Shaping a minibinder against PhnG

Our starting design is an 83-residue minibinder that lays its beta strands against PhnG, a phosphonate C-P lyase system protein from a Chloroflexota bacterium. All structures and binding effects here are computed, not measured, and may be mistaken.

Target: MRDSVTGILSRSPSTTVCALAAQALSMVSDPSVVVLSGPKVAMVQLRIQESVADTVFNGGEVLVTETRLELNGVFGFGMVIGDQPEYATALAVLDALGRIDGPHRAYMTDAVADLARALTTKHQREFAASNSTKVAFDTF

Starting binder: SVLFPVEIDEKDIDDKVIIRMKDDDNDIILELELLGKDEEKNLYYYRTTLYFPEIDYSLDFDGKAYKVDNGDGKVTLYFYLLN

Modelled complex:
Amino acid sequence: MRDSVTGILSRSPSTTVCALAAQALSMVSDPSVVVLSGPKVAMVQLRIQESVADTVFNGGEVLVTETRLELNGVFGFGMVIGDQPEYATALAVLDALGRIDGPHRAYMTDAVADLARALTTKHQREFAASNSTKVAFDTF
Amino acid sequence: SVLFPVEIDEKDIDDKVIIRMKDDDNDIILELELLGKDEEKNLYYYRTTLYFPEIDYSLDFDGKAYKVDNGDGKVTLYFYLLN
């Protein structure tokens, strides 16, 4: 699988991911969630350093929402594009759950595999999928 | 809104592109994977990944780019966030 679990989740529909987190959490005995920070909106500045060595310019800014929490003492972090407090929190819950043993692990593994297939199918419908093994050598 | 312009060799436009960037003192790796193109509209659609190595976290989003031919075998891609 090319993409990480977080990458698959952050590209899937937010309502689907939030429902996935709720279902997985329901499988944990006596869940205790303590929010450490957020959900909060932050801005990531992008400064291009290597592609335009002769020209200095600001690349842009990306608005994100991030949440930090502990689930049964296990840290979880979620970050997503835009102002999406529920989605960021769902990602943080799933991140913590990925480090907790239990029946939710098999559920999450299967659910993420289904989302990965859905993402592949969406790309095939919308665009001609092209797998390129070539990496742009200018970035090395 | 425009996220950023990127200049690349025209021959590399169909390839996966990896660009090193910064947010203050923190490294960011920008990865662009071409999803599709509409040459009649001069649009290129990319899966965009921002990787934050210090916290080992990836942030994905889809974007589109408008191509400008600079001549001399180089092009500039102007990236927009898909909404």

The binder's second strand pairs with a target strand, its K22 making a backbone hydrogen bond to target R47. Binder F4, M21, I28 and L50 gather around target L46, while binder F52, Y57, L59 and F61 cover a patch around target M79 and I81. Each mutant is compared with the parent sequence, meaning the best design so far.

We begin with D15L, F52H and I55L. Binder F52 rests on target V44 and M79, binder I55 on target F77, and binder D15 has no lasting contact. Suppose these replacements were present. Would this become a poorer binder?

Prediction: Yes, a poorer one, with no reliable bound structure. A polar histidine may suit the greasy patch badly, though its effect is not isolated.

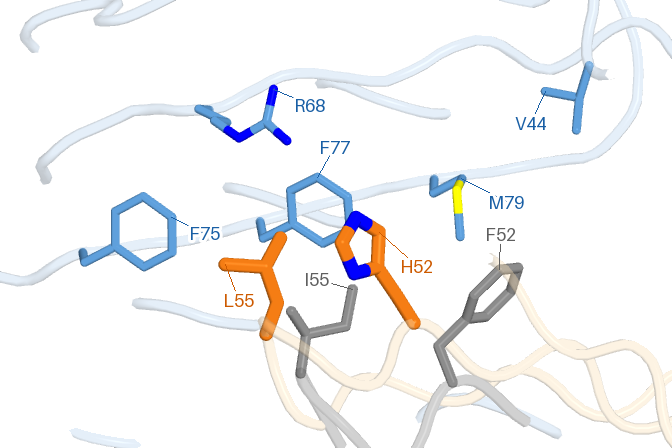
F52H and I55L near target V44, F77 and M79, with old side chains gray, new ones orange and target residues blue. Dashes in these pictures mark polar contacts in a single prediction; a bond that most other predictions lack is treated as absent in the text.

Binder M21 lies against target L46, R47 and I48, while binder D15 sits in a loop without a target partner. Good or bad for binding: D15K with M21A?

Prediction: Good, and this becomes the parent sequence. A21 still meets target L46 and I48, and K15 gains no contact. A small side chain may let the paired strands fit more comfortably, but either replacement could contribute.

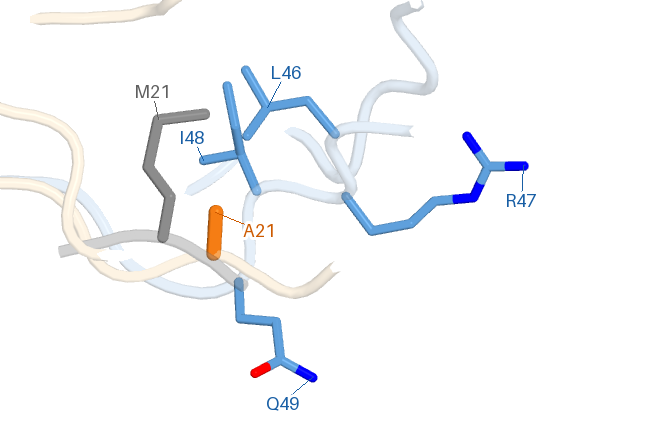
M21A beside target L46, R47, I48 and Q49.

Binder Y45 now has no steady contact, F52 covers target V44 and M79, and binder S58 grazes target T6. How do Y45G, F52M and S58P look for binding?

Prediction: Very poor; binding deteriorates sharply. No dependable pose emerges. Glycine and proline both tend to destabilize strands, so the binder's sheet may suffer.

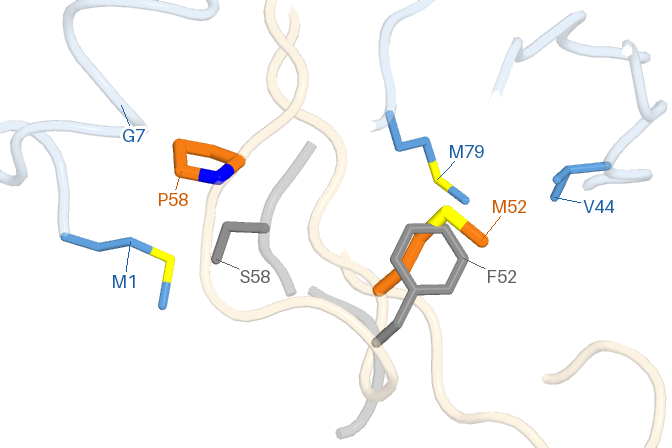
F52M and S58P with target G7, V44 and M79.

Binder R20 pairs its backbone with target Q49, binder A21 meets target L46 and I48, and binder D38 brushes target S130. If R20K, A21R and D38E went in, would the complex be more or less stable?

Prediction: Far less stable, and the binder cannot be placed with confidence. Two replacements are conservative, so suspicion falls on the long, charged arginine at a hydrophobic contact.

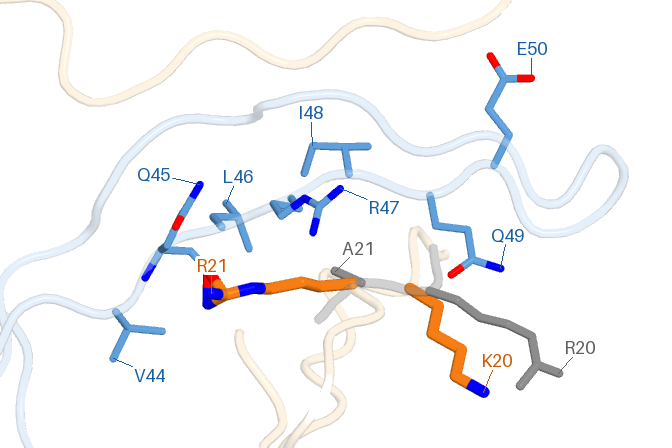
A21R and R20K along target residues V44 to E50.

Consider I28D, L35F and S58D. Binder I28 leans on target L46; binder L35 only skims target H123 and F127, as binder S58 does target T6. In which direction do these replacements push binding?

Prediction: Downward, with no trustworthy pose. Placing aspartate's charge against target L46 is one plausible cost.

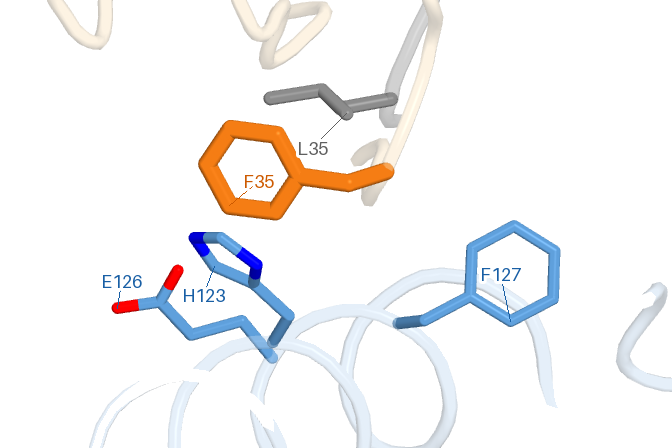
L35F near target H123, E126 and F127.

Now take F52L alone, replacing the ring that sits on target V44 and M79. Does it make the binder stickier?

Prediction: No, about equally sticky, so the parent sequence keeps F52. The leucine meets target F77 and M79, and the pose shifts: binder R20 and K22 pair with target R47 and Q45 instead of Q49 and R47. An aromatic ring seems dispensable for binding, though it may help set how the strands line up.

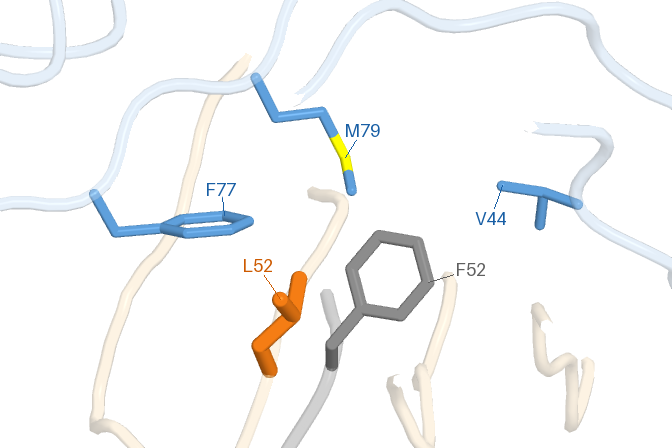
F52L among target V44, F77 and M79.

The next mutant carries E40D, F52A and D60E. Binder E40 grazes target T133, and binder F52 covers target V44 and M79. Binder D60 lies against target G7 and R11, with a backbone hydrogen bond to S10. Suppose all three replacements were present. Would the binder be poorer?

Prediction: Yes, much poorer, with no convincing bound arrangement. Alanine probably leaves bare a patch that phenylalanine or leucine can cover, although the other replacements may share the blame.

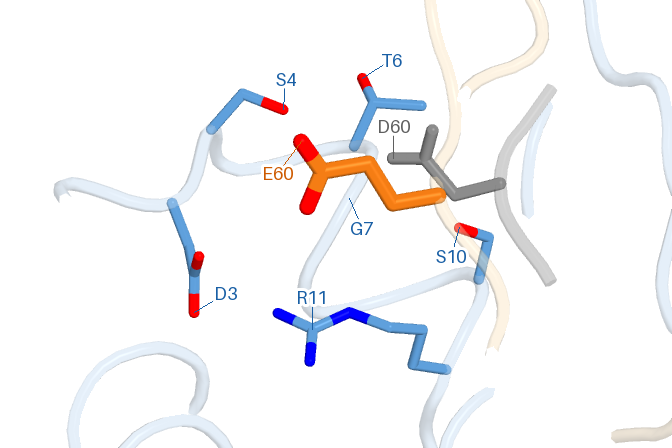
D60E near target S4, G7, S10 and R11.

Binder D9 has no regular partner, I19 touches target I48, and binder K22 pairs with the backbone of target R47. Good or bad for binding: D9K, I19F and K22Y?

Prediction: Good, and all three enter the parent sequence. F19 reaches target I48 and E50, Y22 keeps the backbone pairing and adds a hydrogen bond to target Q49, and K9 stays unengaged. Binder F4 and L30 also close onto target I48. Fuller coverage of this strand may explain the gain.

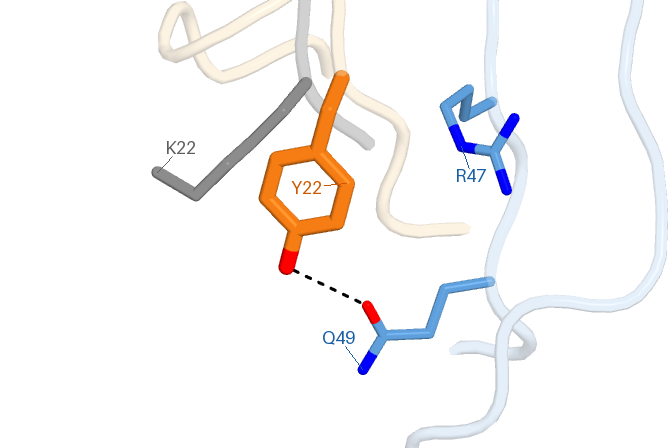
K22Y beside target R47 and Q49.

Binder R20 pairs with the backbone of target Q49, whereas binder T48 and P53 make no sustained contact. How do R20K, T48V and P53V look for binding?

Prediction: Promising: binding improves, and all three are carried forward. K20 keeps the pairing and also rests against target Q49, and binder D62 now meets target R11. Neither valine engages the target, so any help from them may come through the fold. Lysine's acceptance here also strengthens the earlier case against A21R.

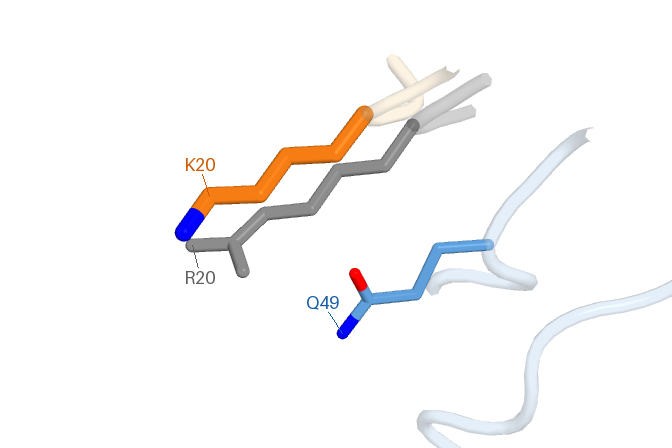
R20K beside target Q49.

Binder Y22 hydrogen-bonds to target R47 and Q49, binder L59 lies on target M79 and V80, and binder F61 on target I81. If Y22F, L59M and F61V went in, would the complex be more or less stable?

Prediction: Much less stable. F22 keeps the backbone pairing but loses the bond to target Q49, and hydrogen bonds from binder L3 to target E61 and binder D23 to target Q45 disappear. M59 and V61 both touch target I81, yet may fill that surface less well. Keeping a contact need not mean keeping a good fit.

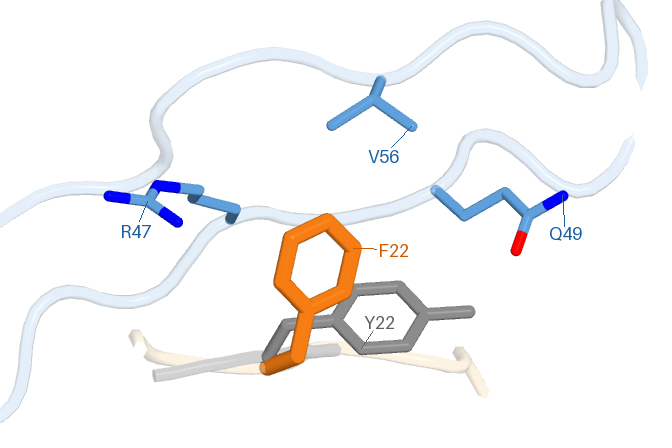
Y22F with target R47, Q49 and V56.

Take L35Q, D60E and F61M. Binder L35 touches target H123, binder D60 sits by target G7, S10 and R11, and binder F61 covers target I81. In which direction does this set push binding?

Prediction: Nowhere; it stays about level, and the parent sequence stands. Q35 makes a backbone hydrogen bond to target H123, and M61 keeps target I81. E60 gains a salt bridge to target R11 and a hydrogen bond to S4, but approaches the negative target D3. Gains and costs may cancel.

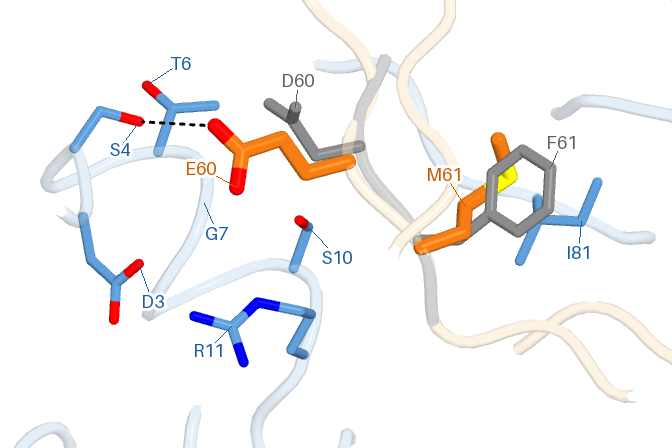
D60E and F61M with target D3, S4, R11 and I81.

Binder V6 only just reaches target I48, and binder I55 rests on target F77. Do V6L and I55A make the binder stickier?

Prediction: No, less sticky. L6 settles against target I48, but A55 loses target F77 and binder F4 comes off target L46. The lost packing may outweigh the new.

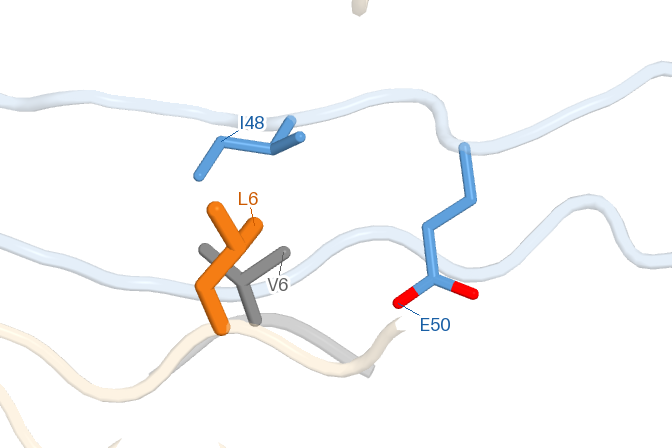
V6L near target I48 and E50.

Now consider Y22F, R47G and D60E. The binder's own R47 lies against target R11, positive against positive. Binder Y22 bonds to target R47 and Q49, and binder D60 meets target G7, S10 and R11. Suppose these replacements were present. Would the binder be poorer?

Prediction: No, about as good as before, and they are not kept. G47 removes the charge conflict and E60 forms a salt bridge with target R11. F22 loses the bond to target Q49 but lies against target R47 and F57. Since Y22F is tolerated in this company, the earlier large drop may owe more to L59M or F61V.

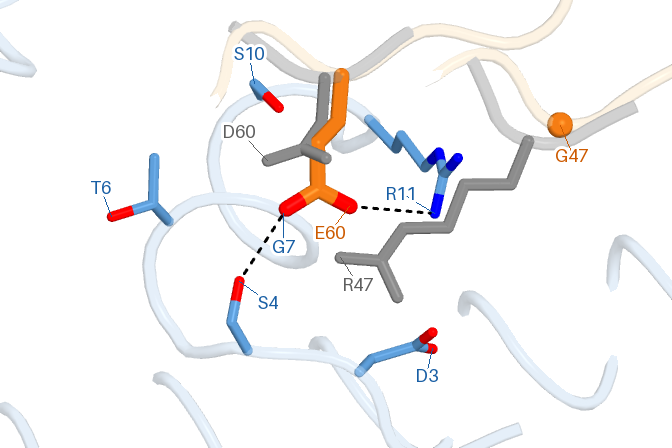
D60E and R47G with target S4, G7, S10 and R11.

Binder L35 touches target H123, binder S58 skims target T6, and binder D60 adjoins target G7, S10 and R11. Good or bad for binding: L35F, S58A and D60E?

Prediction: Neither good nor bad, so the parent sequence is unchanged. F35 and A58 keep the old contacts, and E60 adds a hydrogen bond to target S4 without the salt bridge. These positions appear tolerant, which points back to I28D and F52A as likely culprits in their mutants.

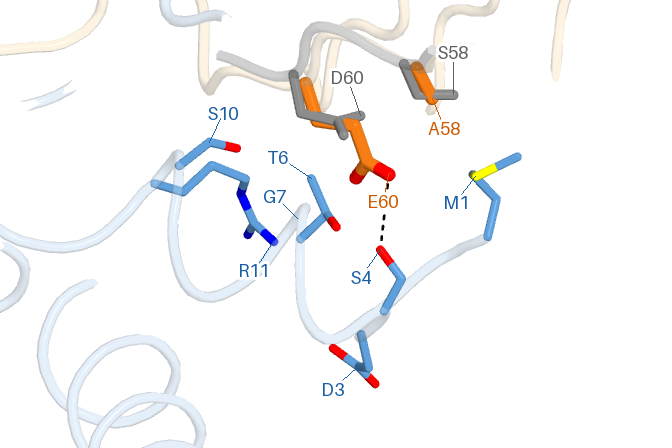
D60E and S58A near target S4, T6, G7 and S10.

Binder Y57 spreads over target T6, F77 and M79 and hydrogen-bonds to the backbone of M79. How does Y57E, on its own, look for binding?

Prediction: Promising: binding improves, and E57 joins the parent sequence. Of those partners it keeps only target F77. Elsewhere, binder L59 gains target V64 and binder Y22 leans on target R47, while other contacts are lost. The gain belongs to this replacement, but the contacts do not readily explain it.

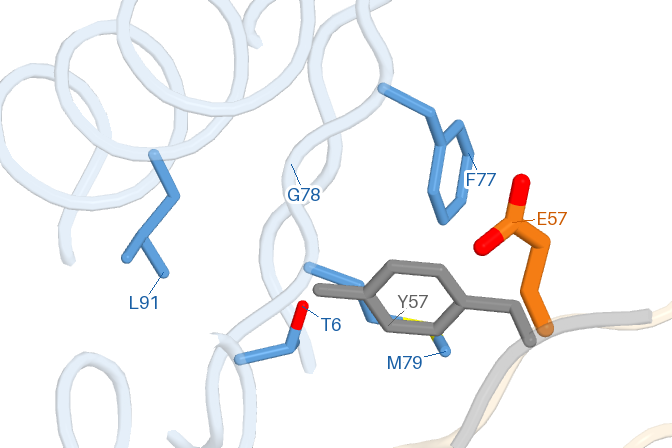
Y57E with target T6, F77 and M79.

Binder P5 lightly brushes target I48 and G59, and binder E57 touches target F77. If P5M and E57Y went in, would the complex be more or less stable?

Prediction: Less stable. M5 makes a backbone hydrogen bond to target G59 and the tyrosine recovers its old contacts, but binder L59 loses target V64 and binder F4 loses target I48. Undoing the favorable Y57E is the likelier cause.

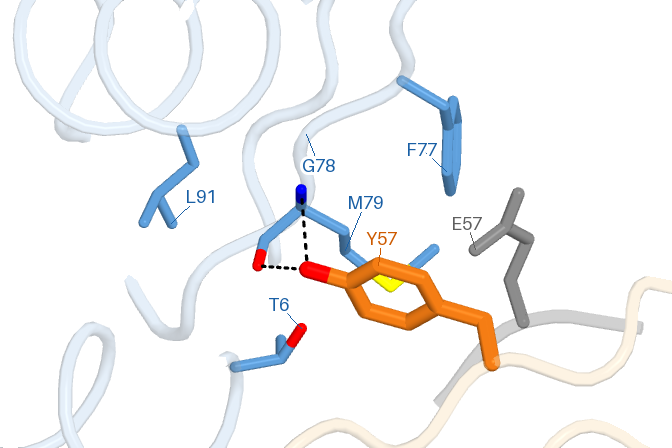
E57Y beside target T6, F77, G78 and M79.

Binder E7 sits near the like-charged target E50, binder E57 on target F77, and binder L81 on target I81. In which direction do E7P, E57Y and L81E push binding?

Prediction: Steeply downward. P7 meets target F57 and the tyrosine again regains its partners, but E81 lets go of target I81. Trading a hydrophobic contact for a charge probably adds to the cost of restoring tyrosine.

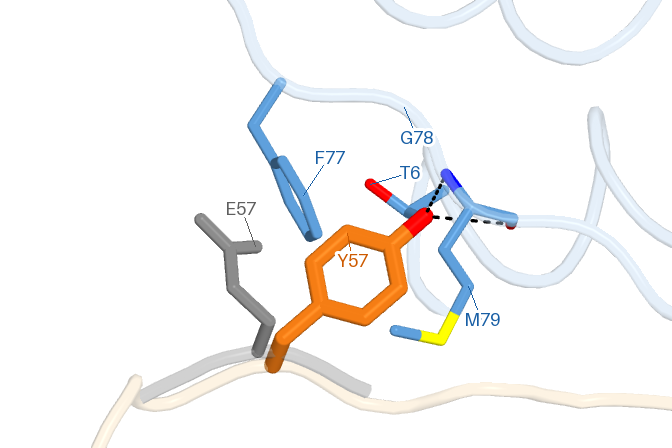
E57Y near target T6, F77 and M79.

Binder L50, E57 and F61 rest on target L46, F77 and I81, respectively. Do L50I, E57D and F61L make the binder stickier?

Prediction: No, far less sticky, with no reliable pose to inspect. Each replacement keeps its charge or hydrophobic character, so reach and shape may matter, though we cannot say at which position.

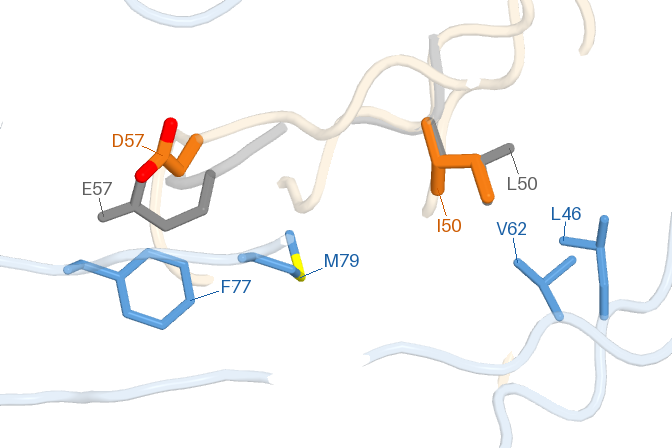
E57D and L50I, laid onto the parent sequence's pose, with target L46, V62, F77 and M79.

Consider P5M, E7P and D24G. Binder P5 skims target I48 and G59, binder E7 lies near the negative target E50, and binder D24 sits in a loop without steady contact. Suppose these replacements were present. Would the binder be poorer?

Prediction: No, a better one, and all three are kept. M5 lies on target F57 and makes a backbone hydrogen bond with G59, P7 nestles against target I48, E50 and F57, and G24 grazes target Q45. Added packing, backbone bonding and relief of repulsion may all help. P5M and E7P each appeared earlier in a losing mutant with E57Y, so a poor combination need not condemn every member.

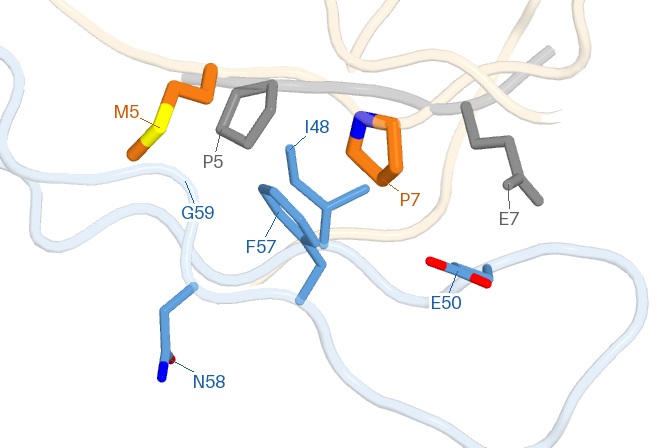
P5M and E7P with target I48, E50, F57 and G59.

This mutant is the best design overall, with a confidently modelled interface and far better predicted binding than the start. It carries P5M, E7P, D9K, D15K, I19F, R20K, M21A, K22Y, D24G, T48V, P53V and Y57E.

Final binder: SVLFMVPIKEKDIDKKVIFKAYDGDNDIILELELLGKDEEKNLYYYRVTLYFVEIDESLDFDGKAYKVDNGDGKVTLYFYLLN

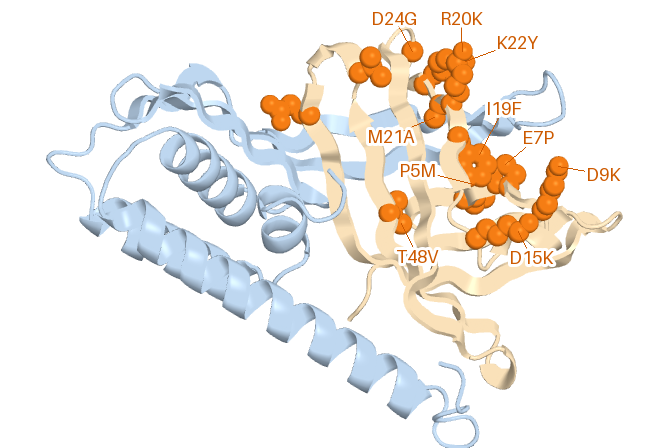
The final complex, with the target pale blue, the binder pale orange and side chains that differ from the start as orange spheres.

So what does this target want? The predictions favor backbone pairing from binder positions 20 and 22 to target Q49 and R47, with a small residue at binder 21, and from binder position 5 to target G59. They favor hydrophobic cover for target L46, I48 and F57, supplied by binder F4, M5, V6, P7, F19 and L30.

Over target V44, M79 and I81, they favor substantial hydrophobic side chains: phenylalanine or leucine at binder 52, leucine at 59 and 81, and phenylalanine or perhaps methionine at 61. At binder 57 they prefer glutamate to tyrosine, the only gain traced to a single replacement. Acidic binder residues 60 and 62 sit by the target helix bearing R11, though mutants with the longer glutamate at 60 show no net benefit.

The warnings come from combined replacements and are less certain. The predictions disfavor charges at binder 21, 28 and 81, much smaller side chains at 52 and 61, and strand-breaking residues at 45 and 58.